# Designing a minibinder for a Xanthomonas ParB domain protein

The target is a ParB N-terminal domain-containing protein from Xanthomonas.

Target sequence: MELKVKISHGQATVREWHKECETVLGREVGGNLSGREEKWCAIELDSNKLLGWLTTTRDNFTWKPKPSSLQFHVTSIQSGTTIDAPVMCSDLDTDGSIRFVDGRHRTVALQQLGATKIPVMVPKSQIKLFLDYLG

Starting binder: GRLTLEELRAEFRERADVLIERLRESGDDGSEEVVEALERLADAIEAGESRDFIYERHDDFEDAADRAGPGNLSEYVVVVLFLTVEILRAQ

Structure prediction before any mutation:
Amino acid sequence: MELKVKISHGQATVREWHKECETVLGREVGGNLSGREEKWCAIELDSNKLLGWLTTTRDNFTWKPKPSSLQFHVTSIQSGTTIDAPVMCSDLDTDGSIRFVDGRHRTVALQQLGATKIPVMVPKSQIKLFLDYLG
Amino acid sequence: GRLTLEELRAEFRERADVLIERLRESGDDGSEEVVEALERLADAIEAGESRDFIYERHDDFEDAADRAGPGNLSEYVVVVLFLTVEILRAQ
Repeated sequence: MELKVKISHGQATVREWHKECETVLGREVGGNLSGREEKWCAIELDSNKLLGWLTTTRDNFTWKPKPSSLQFHVTSIQSGTTIDAPVMCSDLDTDGSIRFVDGRHRTVALQQLGATKIPVMVPKSQIKLFLDYLG
Repeated sequence: GRLTLEELRAEFRERADVLIERLRESGDDGSEEVVEALERLADAIEAGESRDFIYERHDDFEDAADRAGPGNLSEYVVVVLFLTVEILRAQ
């Protein structure tokens, strides 16, 4: 399903993952984290909170966007290319840490382009966690 | 429970090899760039390179996959991306 995301000069098109990919996420990612298959859904998260999370130093490491990758995604979004929604999850069964599985540069690019809310794929069982921290 | 770093690296190599095989079988435009980027990422992981270096390879792989549009291979890509994130956390 394609979602329209308001940005400063128009809109971006963000795709929820295909049903087949959602099933694989449920088994492979959810199974490795929780020992059970998970269902996933897109939720809207705050772009500034997402950027804040991405740039926070953790374990003496601070991720920084690669400028060429960021520019590629900015250009791609502005040209009307559909991008896949970022993917996140939390390891609540062990240490509760949040994982940014896919879409770091796409998230930064959307925020840079003025998106205030970004659709992100998360496990259904974790919706409250993500909305509380990044919603 | 949770896989050790060595187990994660082994799982990464196994999943990367499956994805490489599928990409070579498809022969789609851009597949060679994805394979090349994935092999560089796998090499960095196996060498125990720094988080910065591995993230750079991870970002290159993600970009190559985005450009190629992996279609029905997206599930293999997301598993590799997940394992990279787990490895970076475990190092």

Every structure and change in binding described here is computed, not measured.

Mutant 1. E75G/F82Y is predicted to be helpful. In the binder's fourth helix, Gly75 gives up most of glutamate's contact with target Val24. Tyr82 keeps phenylalanine's place against target Val29, Leu33 and Val101 and also reaches Cys89. An aromatic ring suits this hydrophobic patch, though either substitution could explain the gain. Both carry forward.

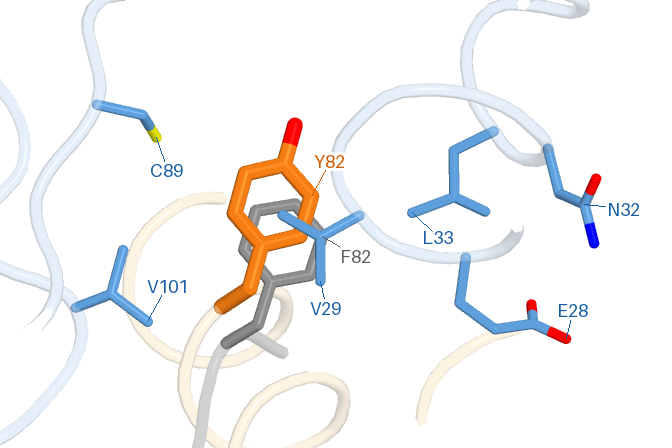
F82Y, with the old side chain in gray, the new in orange, and target residues including Val29, Leu33, Cys89 and Val101 in blue. Dashes in these pictures mark polar contacts in a single prediction; the text goes by what most predictions agree on, which may be fewer bonds.

Mutant 2. E11M/D66G/G69N is also predicted to help. In helix 1, residue 11 moves from target Leu33 to Glu28. In helix 3, Gly66 surrenders aspartate's bonds to target His73 and Arg106, while Asn69 gives a previously unengaged loop position hydrogen bonds to target Arg15 and the Thr82 backbone. These may outweigh the losses, and all three substitutions stay.

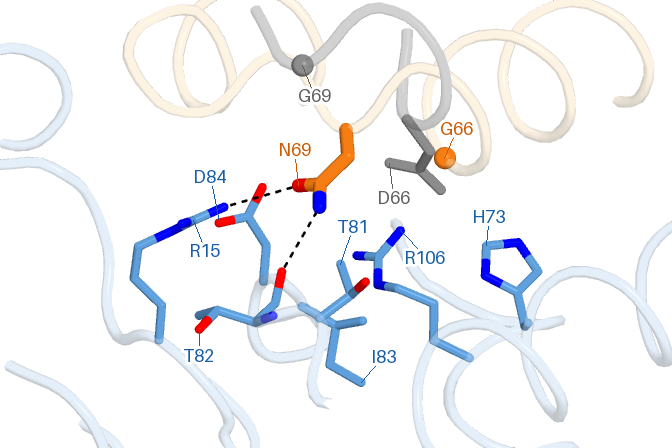
D66G/G69N with target Arg15, His73, Thr82 and Arg106.

Mutant 3. H58S/D60E/E86A is predicted to be harmless. Ser58 loses only a glancing contact with target Arg104, but Glu60 and Ala86 drop salt bridges to target Lys66 and Arg99. Those bridges seem dispensable, although a new hydrogen bond from binder Arg89 to target Thr94 may compensate. The best design so far stands.

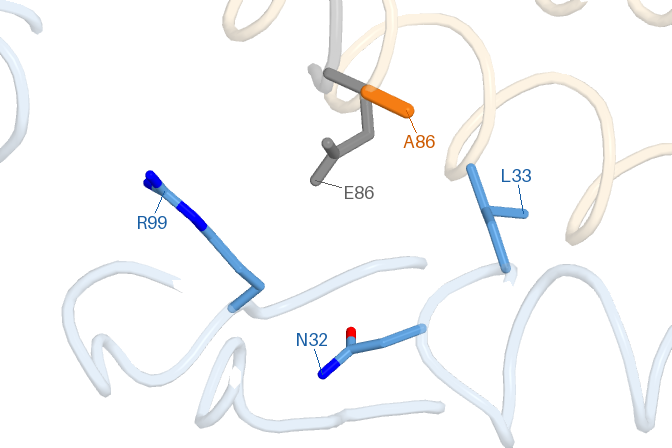
E86A with target Asn32, Leu33 and Arg99.

Mutant 4. R67Y/N69Y is predicted to be harmful and is dropped. Tyr67 lies against target Phe72 as arginine did, but Tyr69 loses both of asparagine's hydrogen bonds, perhaps because its ring is too bulky there. Binder Asp59 and Glu62 also lose their salt bridges to target Arg104.

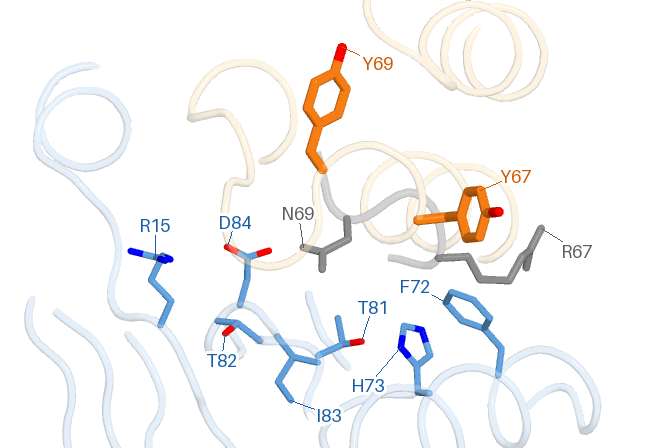
R67Y/N69Y with target Arg15, Phe72, Thr82 and Asp84.

Mutant 5. D59E/Y76F/E86Q comes out neutral in the prediction. The longer Glu59 loses the salt bridge to target Arg104. Phe76 still meets target Val24, suggesting that the hydroxyl is unnecessary. Gln86 removes both an attraction to target Arg99 and a repulsion from Asp91, which may cancel. None is kept.

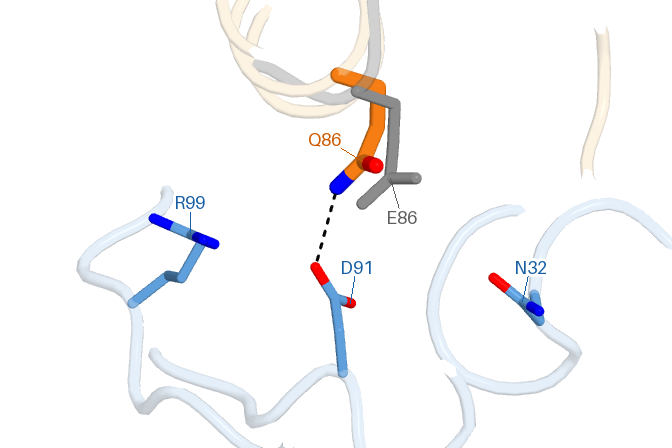
E86Q with target Asn32, Asp91 and Arg99.

Mutant 6. E62S/D63H/L81G is predicted to be very harmful. Ser62 bonds to target Asp102 but forfeits glutamate's hold on Gly103 and Arg104. His63 rests against target Ser69 and Phe72 without aspartate's bonds to Lys66 and Ser69, and Gly81 removes leucine's packing against target Asp102. Any of these losses could matter, and the set is discarded.

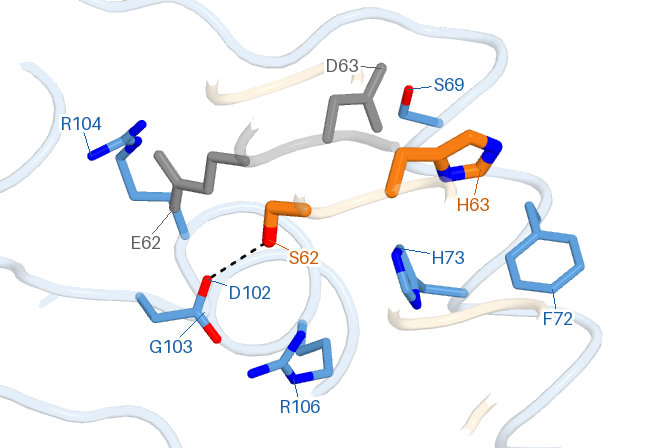
E62S/D63H with target Ser69, Phe72, Asp102 and Arg104.

Mutant 7. The prediction for D63E/N69T/L73F is severe harm. Glu63 keeps a hydrogen bond to target Ser69 but loses the Lys66 salt bridge, and Thr69 makes neither of asparagine's bonds. Binder position 73 has no lasting target contact either way. Side-chain reach may matter as much as polarity here. Nothing carries forward.

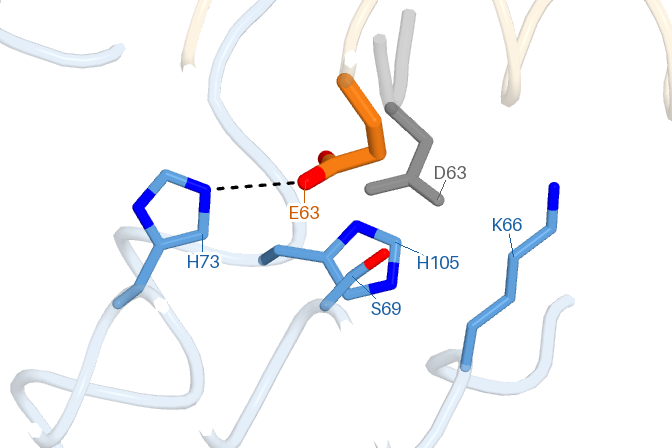
D63E with target Lys66, Ser69, His73 and His105.

Mutant 8. G66D/N69G/Y82F, which restores three starting residues, is predicted to be strongly harmful. Asp66 regains its bonds to target His73 and Arg106, but Gly69 releases target Arg15 and Thr82. Phe82 loses contact with target Cys89 and the hydrogen bond that tyrosine now makes to Asn32. The current trio stays, though its members' contributions cannot be separated.

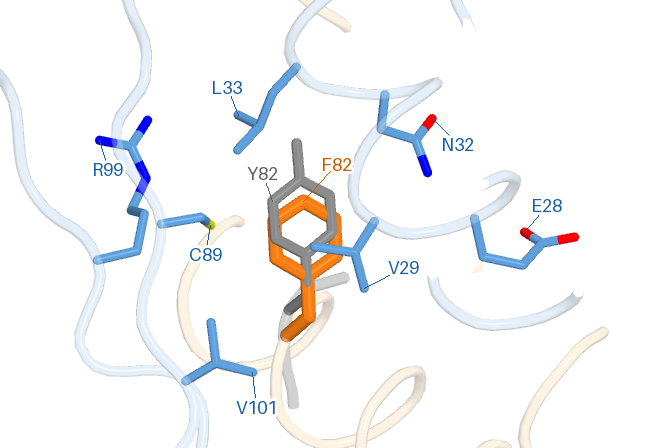
Y82F with target Val29, Asn32, Cys89 and Val101.

Mutant 9. L3R/G75E is predicted to be harmless and is not adopted. Near the binder's N-terminus, Arg3 adds a hydrogen bond to target Asn32, which leucine already touched. Glu75 settles against target Trp17, Cys21 and Val24, where glycine offered little. Tolerance of glutamate hints that Tyr82 mattered more in mutant 1, unless Arg3 masks a cost.

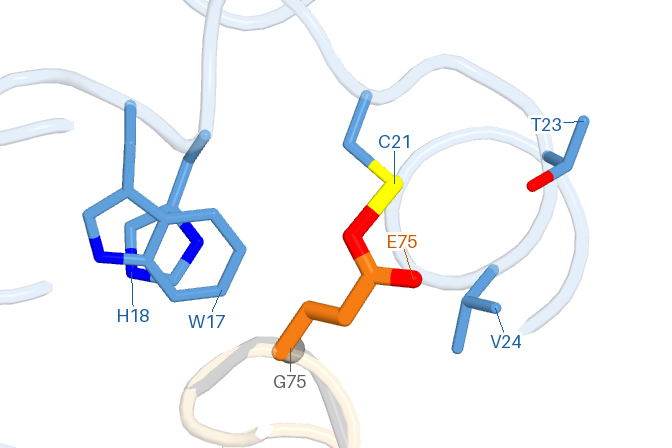
G75E with target Trp17, Cys21 and Val24.

Mutant 10. R2S/R89Q leaves predicted binding about the same. Ser2 gives up a salt bridge to target Asp91, but both substitutions remove positive charge near target Arg99, so lost attraction and relieved repulsion may balance. Both arginines remain in the best design so far.

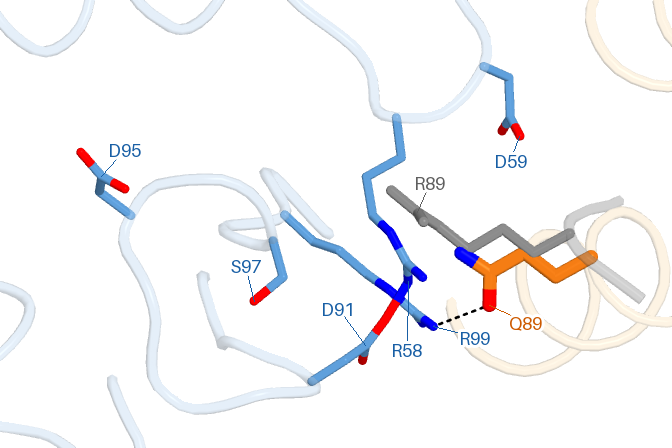
R89Q with target Arg58, Asp59, Asp91 and Arg99.

Mutant 11. R15A/R67Y is predicted to do great harm. Alanine removes the salt bridge from the binder's own Arg15, in helix 1, to target Glu28. Tyr67 keeps target Phe72 and adds hydrogen bonds to Ser68 and Ser69, yet nearby binder Asn69 loses both of its bonds. The missing bridge or the disturbed loop could be responsible, and the pair is rejected.

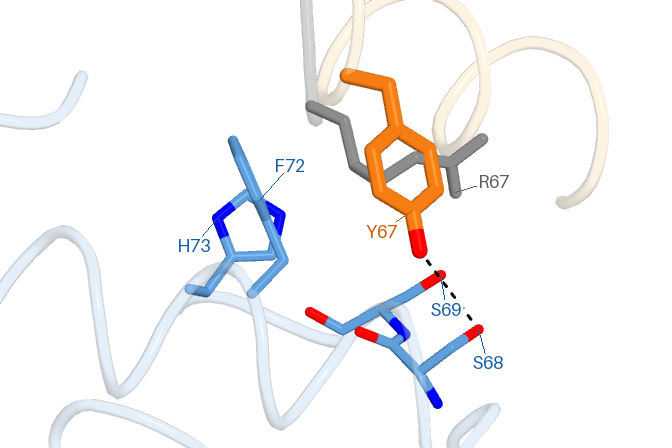
R67Y with target Ser68, Ser69 and Phe72.

Mutant 12. D52R/H58N, in helix 3, is predicted to be helpful. Arg52 reaches target Phe61, which aspartate no longer held, and arginine's flat, charged tip generally suits aromatic rings. Asn58 sheds a faint contact with target Arg104. Binder Asp59 gains a hydrogen bond to target Trp63, while binder Asn69 loses its bond to target Arg15. Neither substitution is tested alone, and both carry forward.

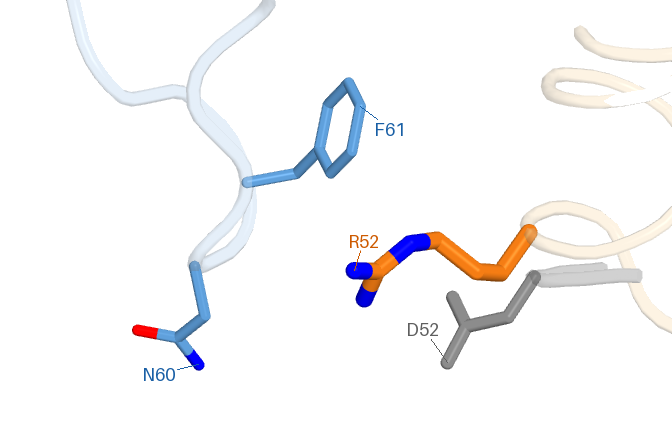
D52R with target Asn60 and Phe61.

Mutant 13. R52V/N72Y is predicted to be highly harmful and is set aside. Val52 still touches target Phe61, and loop residue 72 still only grazes target His18 and Glu20, so local contacts explain little. The binder shifts, however, losing bonds to target Thr82, Asp91 and Arg104.

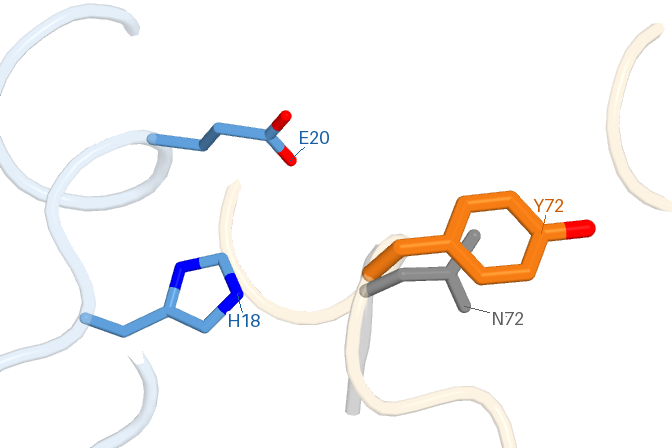
N72Y with target His18 and Glu20.

Mutant 14. For M11A/N72E, the prediction is neutral. Ala11 gives up methionine's contact with target Leu33, and Glu72, like asparagine, only brushes target His18 and Glu20. Both binder positions appear peripheral, and neither substitution is kept.

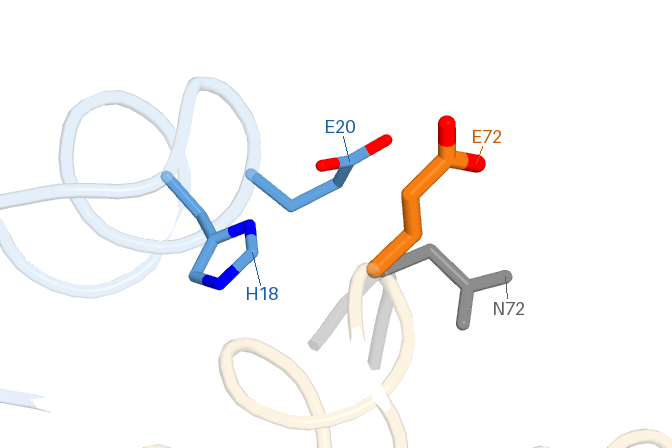
N72E with target His18 and Glu20.

Mutant 15. R2L/L81F is predicted to be harmful. Leu2 cannot form the salt bridge to target Asp91, and Phe81 keeps target Val101 but trades Asp102 for Arg99. The binder moves, and its Tyr55 loses target Phe61 and Arg104. Since mutant 10 tolerates losing Arg2, the bulkier Phe81 is the likelier cause. Both are dropped.

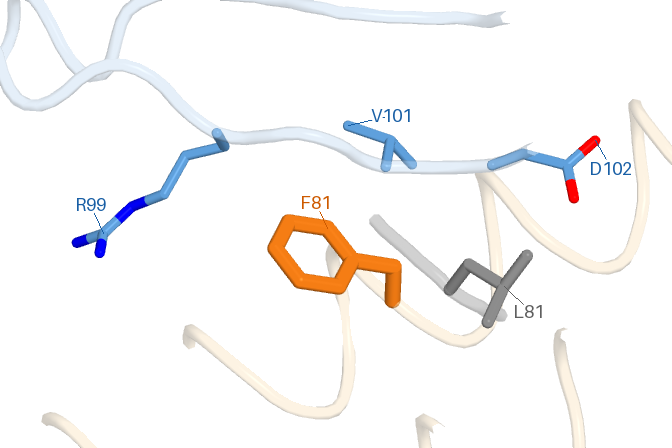
L81F with target Arg99, Val101 and Asp102.

Mutant 16. G71P/N72G/E86A is predicted to be harmful too, and is discarded. Binder loop residues 71 and 72 lose only light contacts with target Arg15, His18 and Glu20, and position 86 has no stable contact to lose. Rigid proline beside flexible glycine may reshape the loop, which could explain bonds lost elsewhere to target Trp63, Asp91 and Arg104.

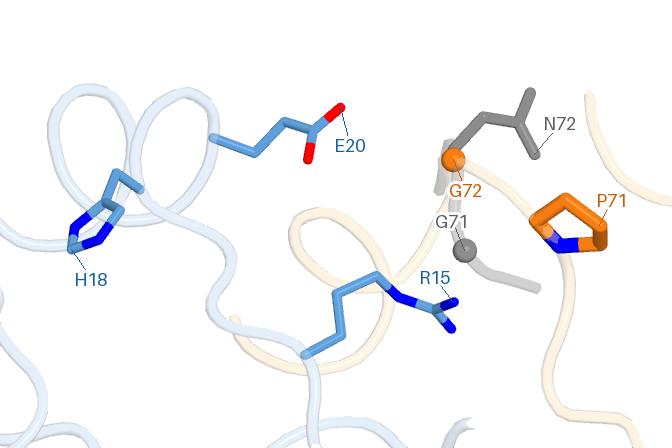
G71P/N72G with target Arg15, His18 and Glu20.

Mutant 17. M11R/G71A is predicted to be harmless. Arg11 exchanges contact with target Leu33 for a salt bridge to Glu28, perhaps adding little because binder Arg15 already pairs with that residue. Ala71 loses only marginal contacts with target Arg15 and His18. Neither is adopted.

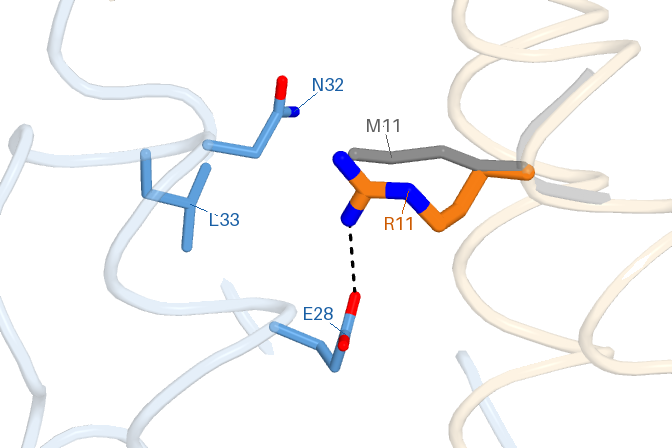
M11R with target Glu28, Asn32 and Leu33.

The best design overall is mutant 12, which carries E11M/D52R/H58N/D66G/G69N/E75G/F82Y and is predicted to bind far better than the start, with a confidently modelled interface.

Final binder: GRLTLEELRAMFRERADVLIERLRESGDDGSEEVVEALERLADAIEAGESRRFIYERNDDFEDAAGRANPGNLSGYVVVVLYLTVEILRAQ

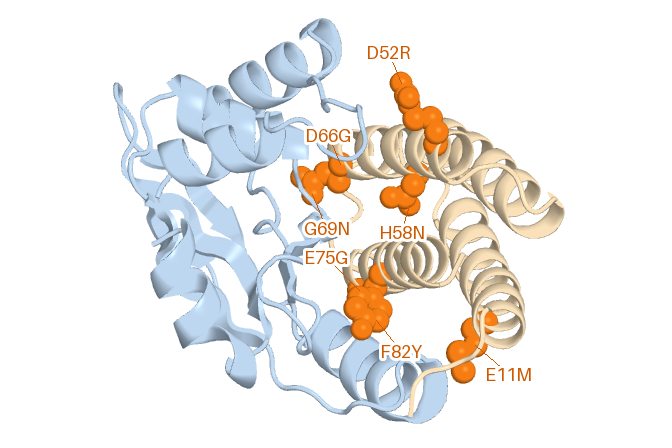
The final complex, with the target in pale blue, the binder in pale orange and side chains that differ from the start as orange spheres.

What does this target want from a binder? Substitutions always come in groups here, so single-residue lessons are inferences. On helix 4, the predictions favor a hydrophobic face: Val78 and Val79 against target Leu25, a medium-sized Leu81 against target Val101 and Asp102, and an aromatic Tyr82 among target Val29, Cys89 and Val101.

On helix 3, they favor Arg52 and Tyr55 against target Phe61, Arg67 against target Phe72, and acidic Glu62 and Asp63 facing target Arg104 and Lys66. Elsewhere, they favor a small amide at binder position 69 to bond with the target's Thr82 backbone, and a positive charge at binder position 15 for target Glu28.

Binder positions 11, 59, 60 and 89 look more forgiving. The predictions argue against tyrosine at 67, glycine or phenylalanine at 81, replacing Glu62, Asp63 or Asn69, and remodelling the loop at 71 and 72 with proline, glycine or a bulky ring.